Designing a minibinder against an unannotated Nocardioides protein

A binder at this site had to cover greasy side chains while also accommodating the charges among them. The target, an unannotated protein from Nocardioides or possibly one domain of it, offered a helix, several strands and connecting loops, with methionine, tryptophan and alanine lying near acidic residues and arginines. All structures and binding effects here are model predictions, and experiments might show otherwise.

Target sequence: MDAAAIEEHLAGLEGVRMSTDGGRATWRVGGRLVARLEDTETLVVRCLSADRERFVAEDPDAFYVTPAVEAHDKVLVHLPKVDDDAVRRALTAAWERQKH

Starting binder, 94 residues: MNEEEVLRLAFRVAEELKGLSDEEKVKRIVSFMRELKEKGVSKETVKEGLQLVMLLAFGAKYQEEFFKKGEFDEMFSNEAKLEEKLKEFLAALQ

Predicted structure:
Amino acid sequence: MDAAAIEEHLAGLEGVRMSTDGGRATWRVGGRLVARLEDTETLVVRCLSADRERFVAEDPDAFYVTPAVEAHDKVLVHLPKVDDDAVRRALTAAWERQKH
Amino acid sequence: MNEEEVLRLAFRVAEELKGLSDEEKVKRIVSFMRELKEKGVSKETVKEGLQLVMLLAFGAKYQEEFFKKGEFDEMFSNEAKLEEKLKEFLAALQ
């Protein structure tokens, strides 16, 4: 899945606004992070720990954690290897959590 | 044109660059800046849009110093400066 498809999906989610942070596309709802494109291959997604464990277990080549994000409610996505439906589900779940 | 609309256009421009020659890429990026300026977009927002286009189109080959303040100010005021710098950038990638 590529960055254009991610933008299109997020643009369809109610209340999601896009900005940049140091040239990195960042999406928020109500000022709360949904996702950030770290580079053209790496997406950060807001994600509860239990959901993160599930995503990583289902596709460890695409969903992963580093020490920098482990202490936070986030998961890393390797975009070249992720299944399109899996990342769309992760983005929708993030949006649903953050819009409240 | 607000900031979010600029960033969405940046995503579209980056997609347009796929399959274009280096010369066509330069022209499209320069025209992107011109279009934003014609629509009254602020200098800072134009910079953000250009940064996003470069990141999306060139990834790791793009470096943030491309738009350091003094150089961006010149490129914003004179699009021929942007064109020249883009040609140098693309030539260096070969």
């Amino acid at each position: 899945m590529d960055a254009a498809a991610i933008e299109e999906h997020l643009a369809g989610l109610e209340g999601v606004r896009m900005s940049t942070d140091g040239g990195r596309a960042t999406w928020r709802v109500g000022g709360r992070l949904v996702a950030r494109l770290e580079d053209t291959e790496t997406l950060v997604v807001r994600c509860l720990s239990a959901d993160r464990e599930r995503f990583v277990a289902e596709d460890p080549d695409a969903f992963y954690v580093t020490p920098a994000v482990e202490a936070h409610d986030k998961v890393l996505v390797h975009l070249p290897k992720v299944d399109d439906d899996a990342v769309r589900r992760a983005l929708t779940a993030a949006w649903e959590r953050q819009k409240h | 044109m607000n900031e979010e609309e600029v960033l969405r256009l940046a995503f579209r421009v980056a997609e347009e660059l796929k399959g274009l020659s280096d010369e066509e890429k330069v022209k499209r990026i320069v025209s992107f800046m011109r279009e934003l300026k014609e629509k009254g977009v602020s200098k800072e927002t134009v910079k953000e849009g250009l940064q996003l286009v470069m990141l999306l189109a060139f990834g790791a080959k793009y470096q943030e110093e491309f738009f350091k303040k003094g150089e961006f100010d010149e490129m914003f005021s004179n699009e021929a400066k942007l064109e020249e710098k883009l040609k140098e950038f693309l030539a260096a990638l070969q």

The starting binder docked through its first helix. Its Phe11 lay against target Ala3, Glu7, Met18, Ala25 and Trp27, and its Leu7 ran along target Met18, Ser19 and Thr20. Binder Glu4, Arg8 and Lys18 formed salt bridges with target Arg17, Glu7 and Asp2, respectively. Each variant was made from the working design, meaning the best so far, and compared with it. Mutations always refer to the binder.

Once F11Y was made, the binder was predicted to grip the target far more loosely. Phe11 had sat among largely nonpolar groups, including target Met18, Ala25 and Trp27, whereas the tyrosine variant had no reliable docked position. Tyrosine adds only a hydroxyl, which may have found neither room nor a hydrogen-bonding partner there.

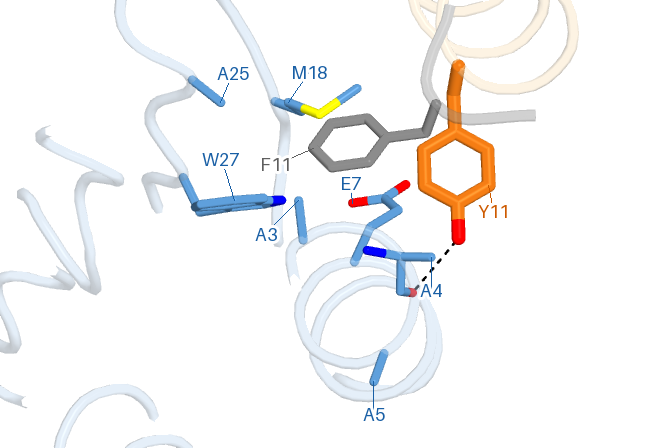
F11Y is shown near target Glu7, Met18, Ala25 and Trp27, with the old side chain gray, the new one orange and target residues blue. Here and below, any dashes link polar atoms that lie close in one sampled model; the description keeps to bonds found in a majority of the models.

R12P left the design a weaker binder in the prediction. Neither arginine nor proline at this position touched the target consistently, but neighboring Phe11 lost its contact with target Ala25. Proline lacks the backbone hydrogen that a helix needs, so it probably distorted the first helix.

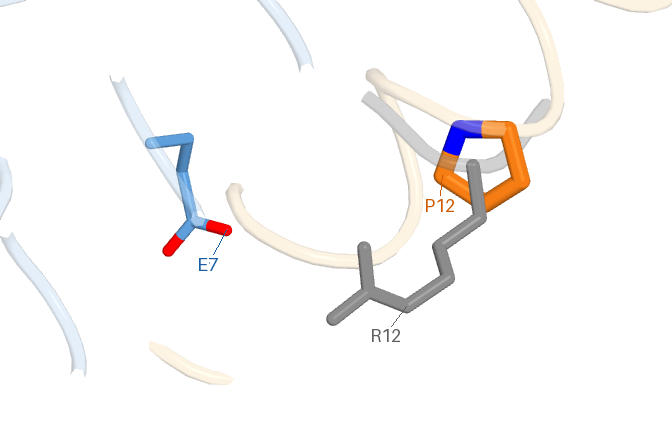
R12P is shown with target Glu7.

When L56S was applied, predicted binding weakened sharply, and no binding mode could be trusted. Leu56, in the third helix, had only grazed target Ala3, Leu37 and Thr40, which hardly explains so large a loss. A small polar serine may have undermined the binder's own packing.

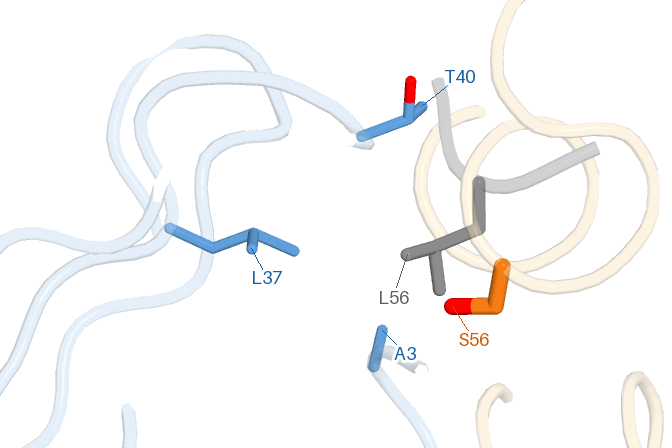
L56S is shown with target Ala3, Leu37 and Thr40.

For F11L/K68E, the computed result was poorer binding. Leucine still reached target Glu7 and Met18, but not Ala3, Ala25 or Trp27. Position 68, in the fourth helix, had no lasting target contact as lysine or glutamate. The shrunken footprint suggested position 11 as the cause, though this variant could not separate the mutations.

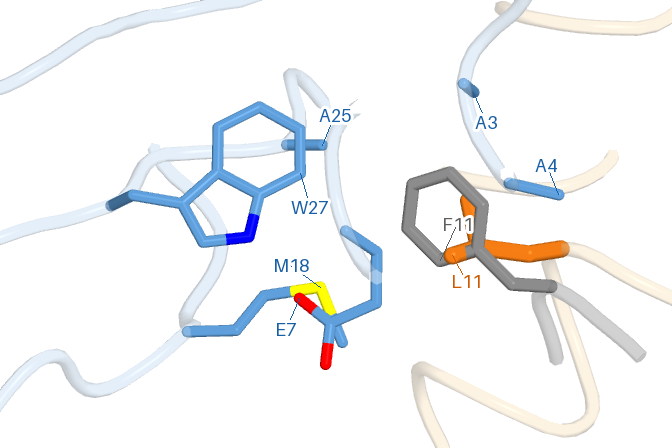
F11L, from the double mutant, is shown with target Ala3, Glu7, Met18, Ala25 and Trp27.

The verdict on F11L alone was reduced predicted binding, so this mutation was harmful even without K68E. Leucine touched target Ala3, Glu7 and Met18, and binder Arg8 gained packing against target Glu7, but target Ala25 and Trp27 again went untouched. The patch apparently needed the reach of a flat ring as well as its greasiness.

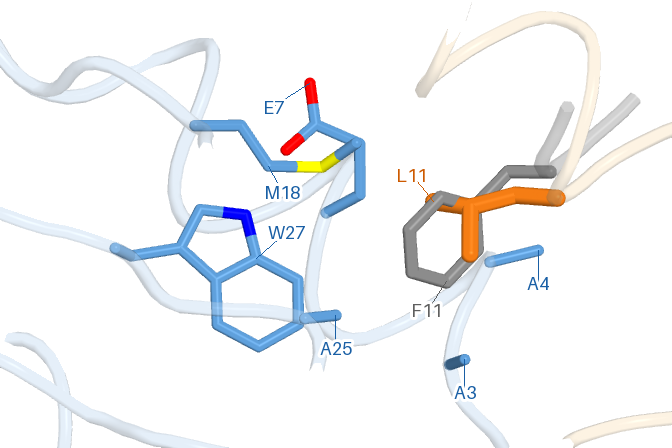
F11L is shown with target Ala3, Glu7, Met18, Ala25 and Trp27.

With E4I in place, the modelled grip became far looser. Glu4, early in the first helix, had rested against target Arg17, formed a salt bridge with it and hydrogen-bonded to the backbone of target Met18. Isoleucine can make neither polar interaction, which plausibly explains why the variant found no convincing fit.

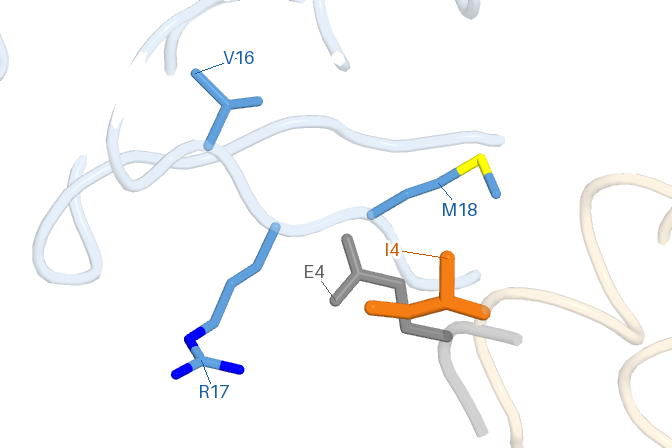
E4I is shown with target Val16, Arg17 and Met18.

L7R made for a much weaker predicted binder, with no dependable placement on the target. Leu7 had lain along the strand formed by target Met18, Ser19 and Thr20. Arginine probably brought too much length and a poorly solvated charge into that close contact.

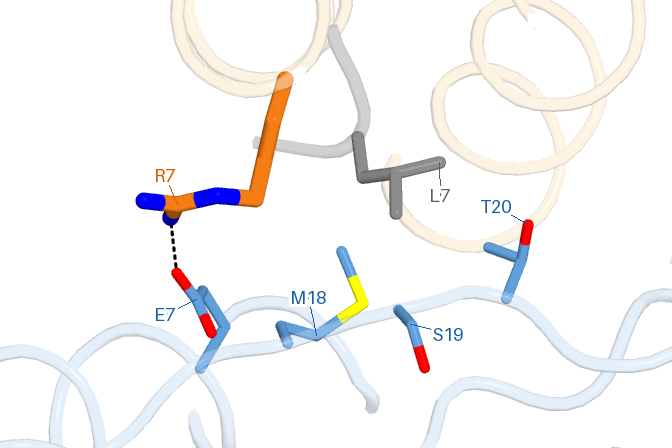
L7R is shown with target Glu7, Met18, Ser19 and Thr20.

Under L7R/F11A, the association was expected to weaken greatly, and the docking was again uncertain. The variant gave up both the leucine on the target strand and the ring beside target Trp27. Because L7R had already caused a large loss alone, the cost of the alanine could not be judged.

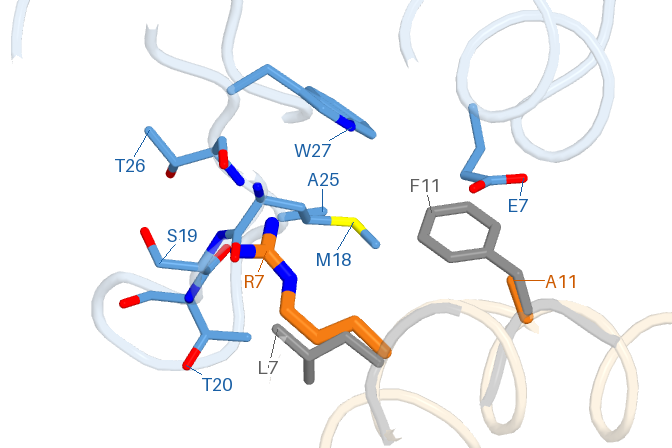
L7R/F11A, laid onto the earlier design's pose, is shown with target Met18, Ser19, Thr20, Ala25 and Trp27.

As for E4W/R12L, it bound far worse in the model and lacked a credible docked arrangement. Tryptophan could not reproduce the salt bridge from Glu4 to target Arg17, while Arg12 had held no regular target contact. Position 4 was the likelier culprit, though the leucine may have contributed.

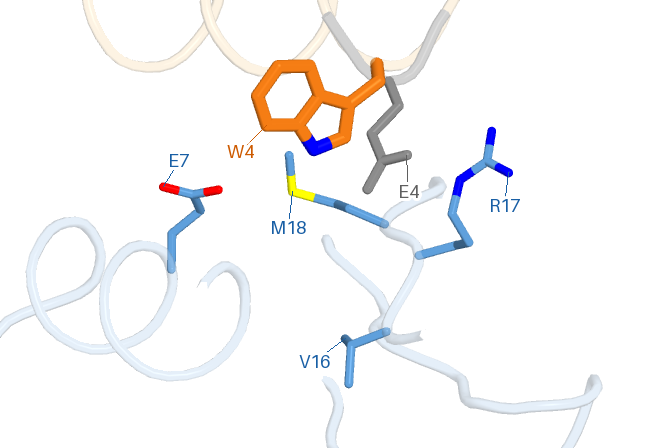
E4W is shown with target Glu7, Val16, Arg17 and Met18.

The prediction for L55K was essentially unchanged binding. Leu55, in the third helix, had brushed target Gly23, Arg24 and Thr40, and lysine settled against target Gly23. The position seemed exposed enough to tolerate a flexible, charged side chain, but with no gain the mutation was not kept.

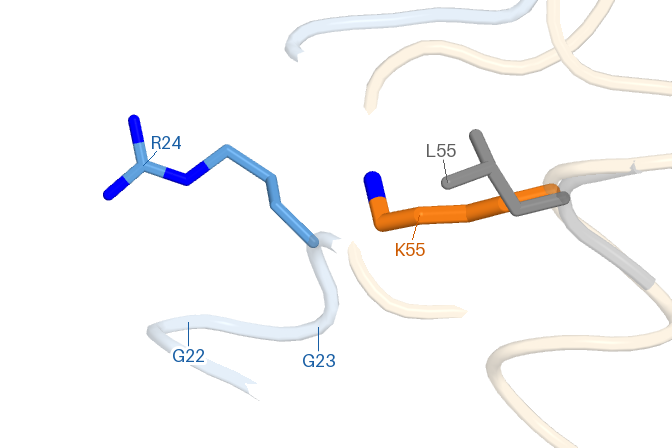
L55K is shown with target Gly22, Gly23 and Arg24.

Once A60V was introduced, the binder was predicted to hold on about as tightly as the working design. Neither alanine nor valine at this fourth-helix position engaged the target steadily. Binder Tyr62 picked up a contact with target Gly22 to no evident benefit, and the starting sequence remained the working design.

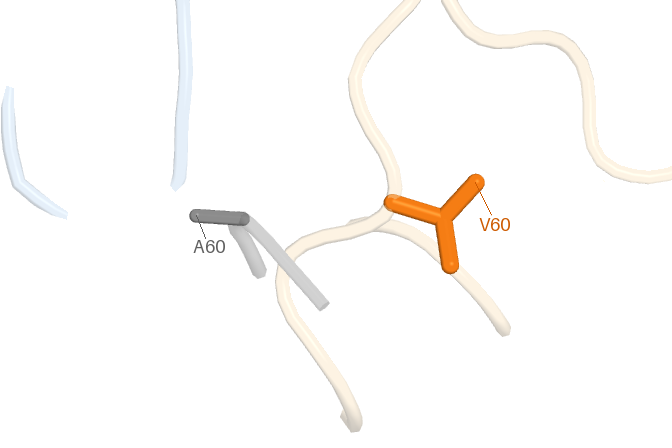
A60V is shown with the old binder laid onto the new pose and no target residue near enough to draw.

E4R left the design a stronger predicted binder. Where glutamate had paired with target Arg17, arginine formed a salt bridge with target Glu7, packed against target Ala11 and Met18, and hydrogen-bonded to the backbone of target Val16. Binder Arg8 also gained packing on target Glu7, and binder Leu56 on target Thr40. Either charge could thus find a partner, but arginine's long stem apparently fitted better. This became the working design.

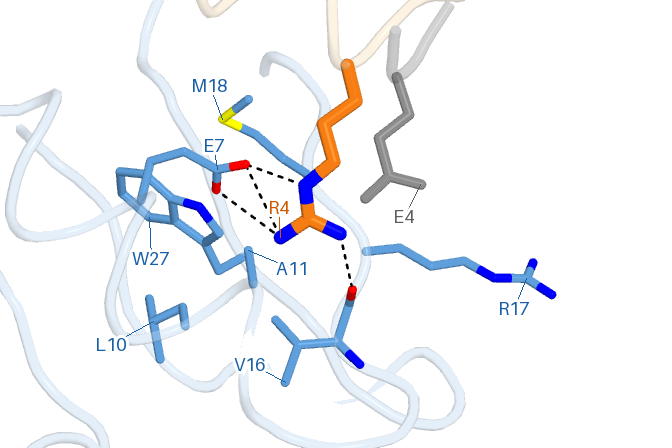
E4R is shown with target Glu7, Ala11, Val16, Arg17 and Met18.

When A60R was added, binding was computed to strengthen. Unlike alanine or valine, arginine reached the target, forming a salt bridge with its Glu38 and packing against its Arg24. Binder Glu48 also gained a hydrogen bond to target Thr20. These gains seemingly outweighed the like charge of target Arg24 and the loss of that residue's salt bridge with binder Glu64. The working design now carried E4R/A60R.

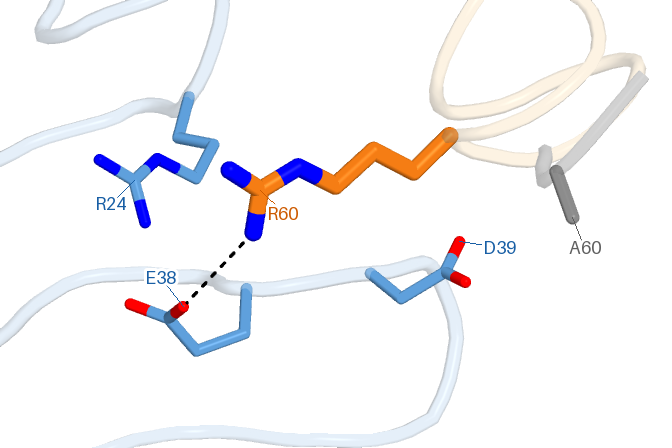
A60R is shown with target Arg24, Glu38 and Asp39.

In the case of L52R/Q63K, predicted binding was far worse, with no well-defined complex. Leu52, in the third helix, had packed against target Ala25, while Gln63 had only skimmed target Gly22 and Gly23. A charge forced against the nonpolar alanine was a plausible cause, but neither mutation was tested alone.

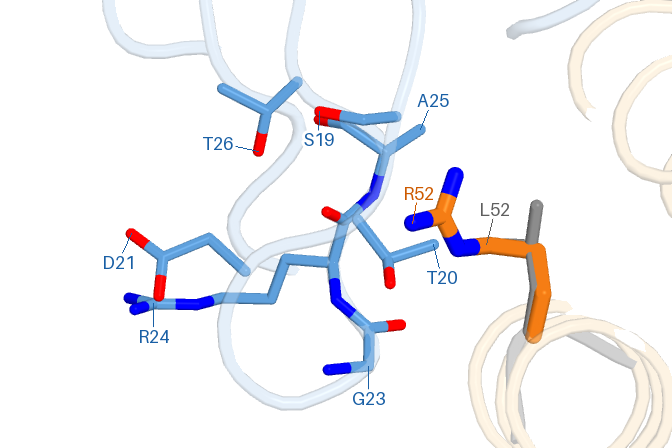
L52R, with the variant laid onto the earlier design's pose, is shown near target Thr20, Arg24 and Ala25.

The verdict on E48L/G59A was greatly reduced binding in the model, which gave no secure placement. Glu48, in the third helix, had both packed against target Thr20 and made a hydrogen bond to it that leucine could not supply. Gly59 had no consistent target contact, but alanine might have strained its loop. Either change could have been responsible.

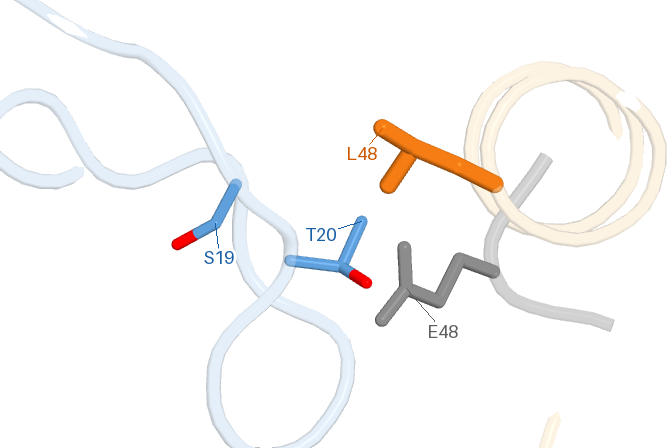
E48L is shown with target Ser19 and Thr20.

After R4W, the predicted hold on the target loosened. Tryptophan kept the packing on target Met18 but lost arginine's links to target Glu7, Ala11 and Val16. Elsewhere, binder Arg8, Glu48 and Leu56 lost packing, while binder Glu15 and Arg60 gained some. As with isoleucine earlier, nonpolar bulk appeared to be a poor substitute for a charged side chain that also bonded to the target backbone.

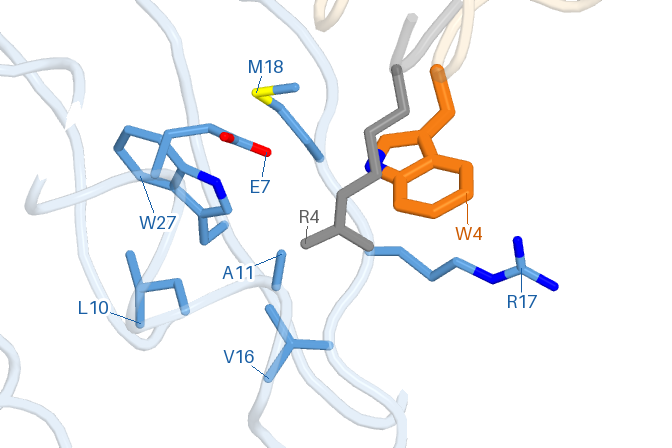
R4W is shown with target Glu7, Ala11, Val16, Met18 and Trp27.

M33F/Q51K yielded a stronger binder by prediction. Position 33, in the second helix, had no stable target contact before or after, and Lys51 rested on target Gly23 as glutamine had. The differences lay elsewhere: binder Phe11 gained target Ala4, binder Glu48 hydrogen-bonded to the backbone of target Gly23, and the backbone of binder Leu55 bonded to target Thr40, which binder Leu56 no longer packed against. The binder may have reseated slightly, but neither mutation could be credited alone. Both joined the working design.

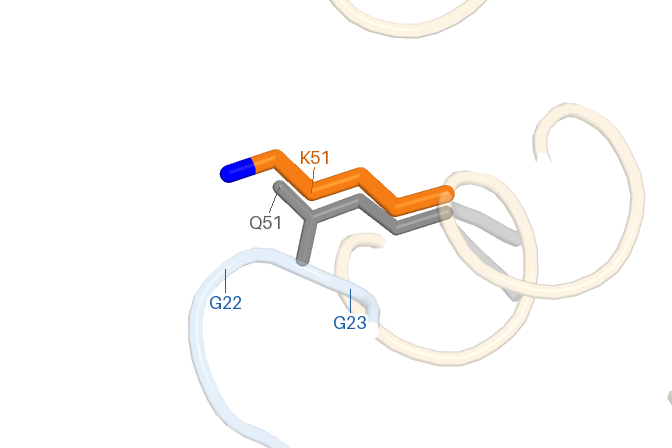
Q51K is shown with target Gly22 and Gly23.

When E48M was applied, modelled binding weakened severely, and the binder's position became unreliable. Glu48 had been packing against target Thr20 and hydrogen-bonding to both that residue and the backbone of target Gly23. Methionine offers similar length without the carboxylate, so those hydrogen bonds probably mattered, consistent with the earlier Leu48 variant.

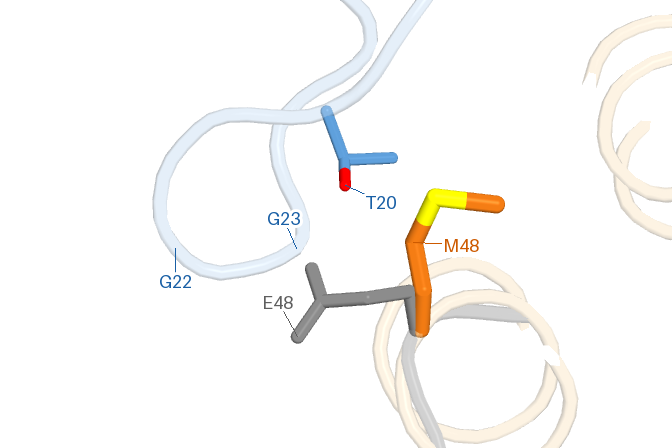
E48M, laid onto the earlier design's pose, is shown with target Thr20, Gly22 and Gly23.

With L52F/L55H, the design was predicted to bind far worse. Phe52 kept leucine's contact with target Ala25 and added target Thr20. His55 touched target Gly23 and Arg24, giving up Leu55's packing on target Asp39 and its backbone hydrogen bond to target Thr40. Binder Glu3 lost target Ser19, and binder Glu48 lost its packing on target Thr20 and its bond to target Gly23. The rings may have crowded the third helix out of place, though their separate effects were unknown.

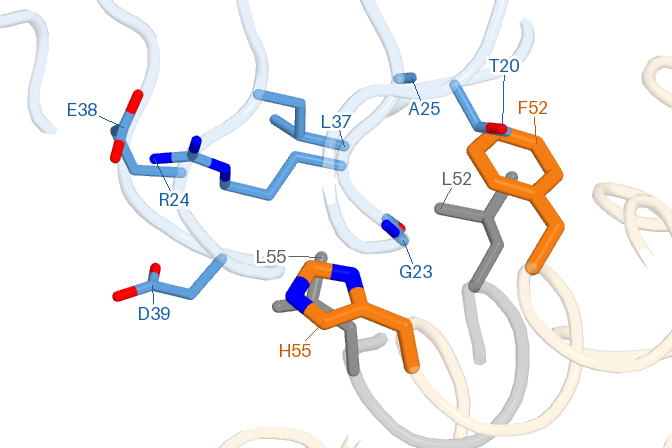
L52F/L55H is shown with target Thr20, Gly23, Arg24, Ala25 and Asp39.

The best design overall carried E4R/M33F/Q51K/A60R. It was predicted to bind far better than the starting design, through a confidently modelled interface.

Final sequence: MNEREVLRLAFRVAEELKGLSDEEKVKRIVSFFRELKEKGVSKETVKEGLKLVMLLAFGRKYQEEFFKKGEFDEMFSNEAKLEEKLKEFLAALQ

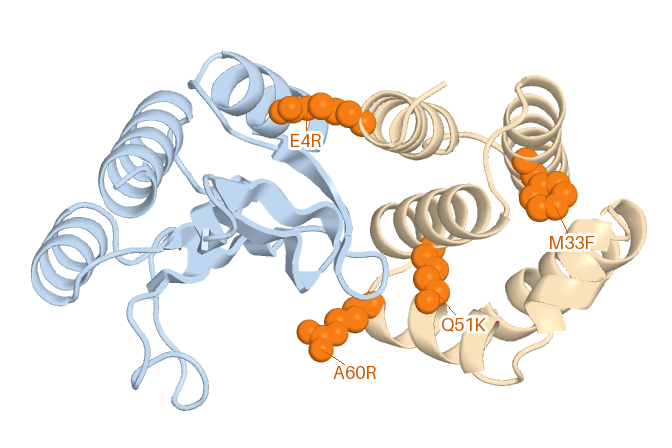
The final complex is shown with the target pale blue, the binder pale orange and the side chains that differ from the start as orange spheres.

For this target, the predictions favor a nonpolar center supplied by the binder's first helix. That means phenylalanine at position 11, covering target Met18, Ala25 and Trp27, and leucine at position 7, along the neighboring strand. Around that center they favor polar side chains with specific partners: binder Arg4 for target Glu7 and the Val16 backbone, binder Glu48 for target Thr20 and the Gly23 backbone, and binder Arg60 for target Glu38. Binder Arg8 also paired with target Glu7, but was never varied. Leu56 appears worth keeping, as does Leu52 on less direct evidence, while Phe33 and Lys51 are supported only as a pair.

The predictions argue against tyrosine or leucine at binder position 11, arginine at 7, proline within the first helix, serine at 56, and nonpolar replacements at 4 or 48. Position 55 tolerated lysine, but rings at 52 and 55 together were strongly disfavored.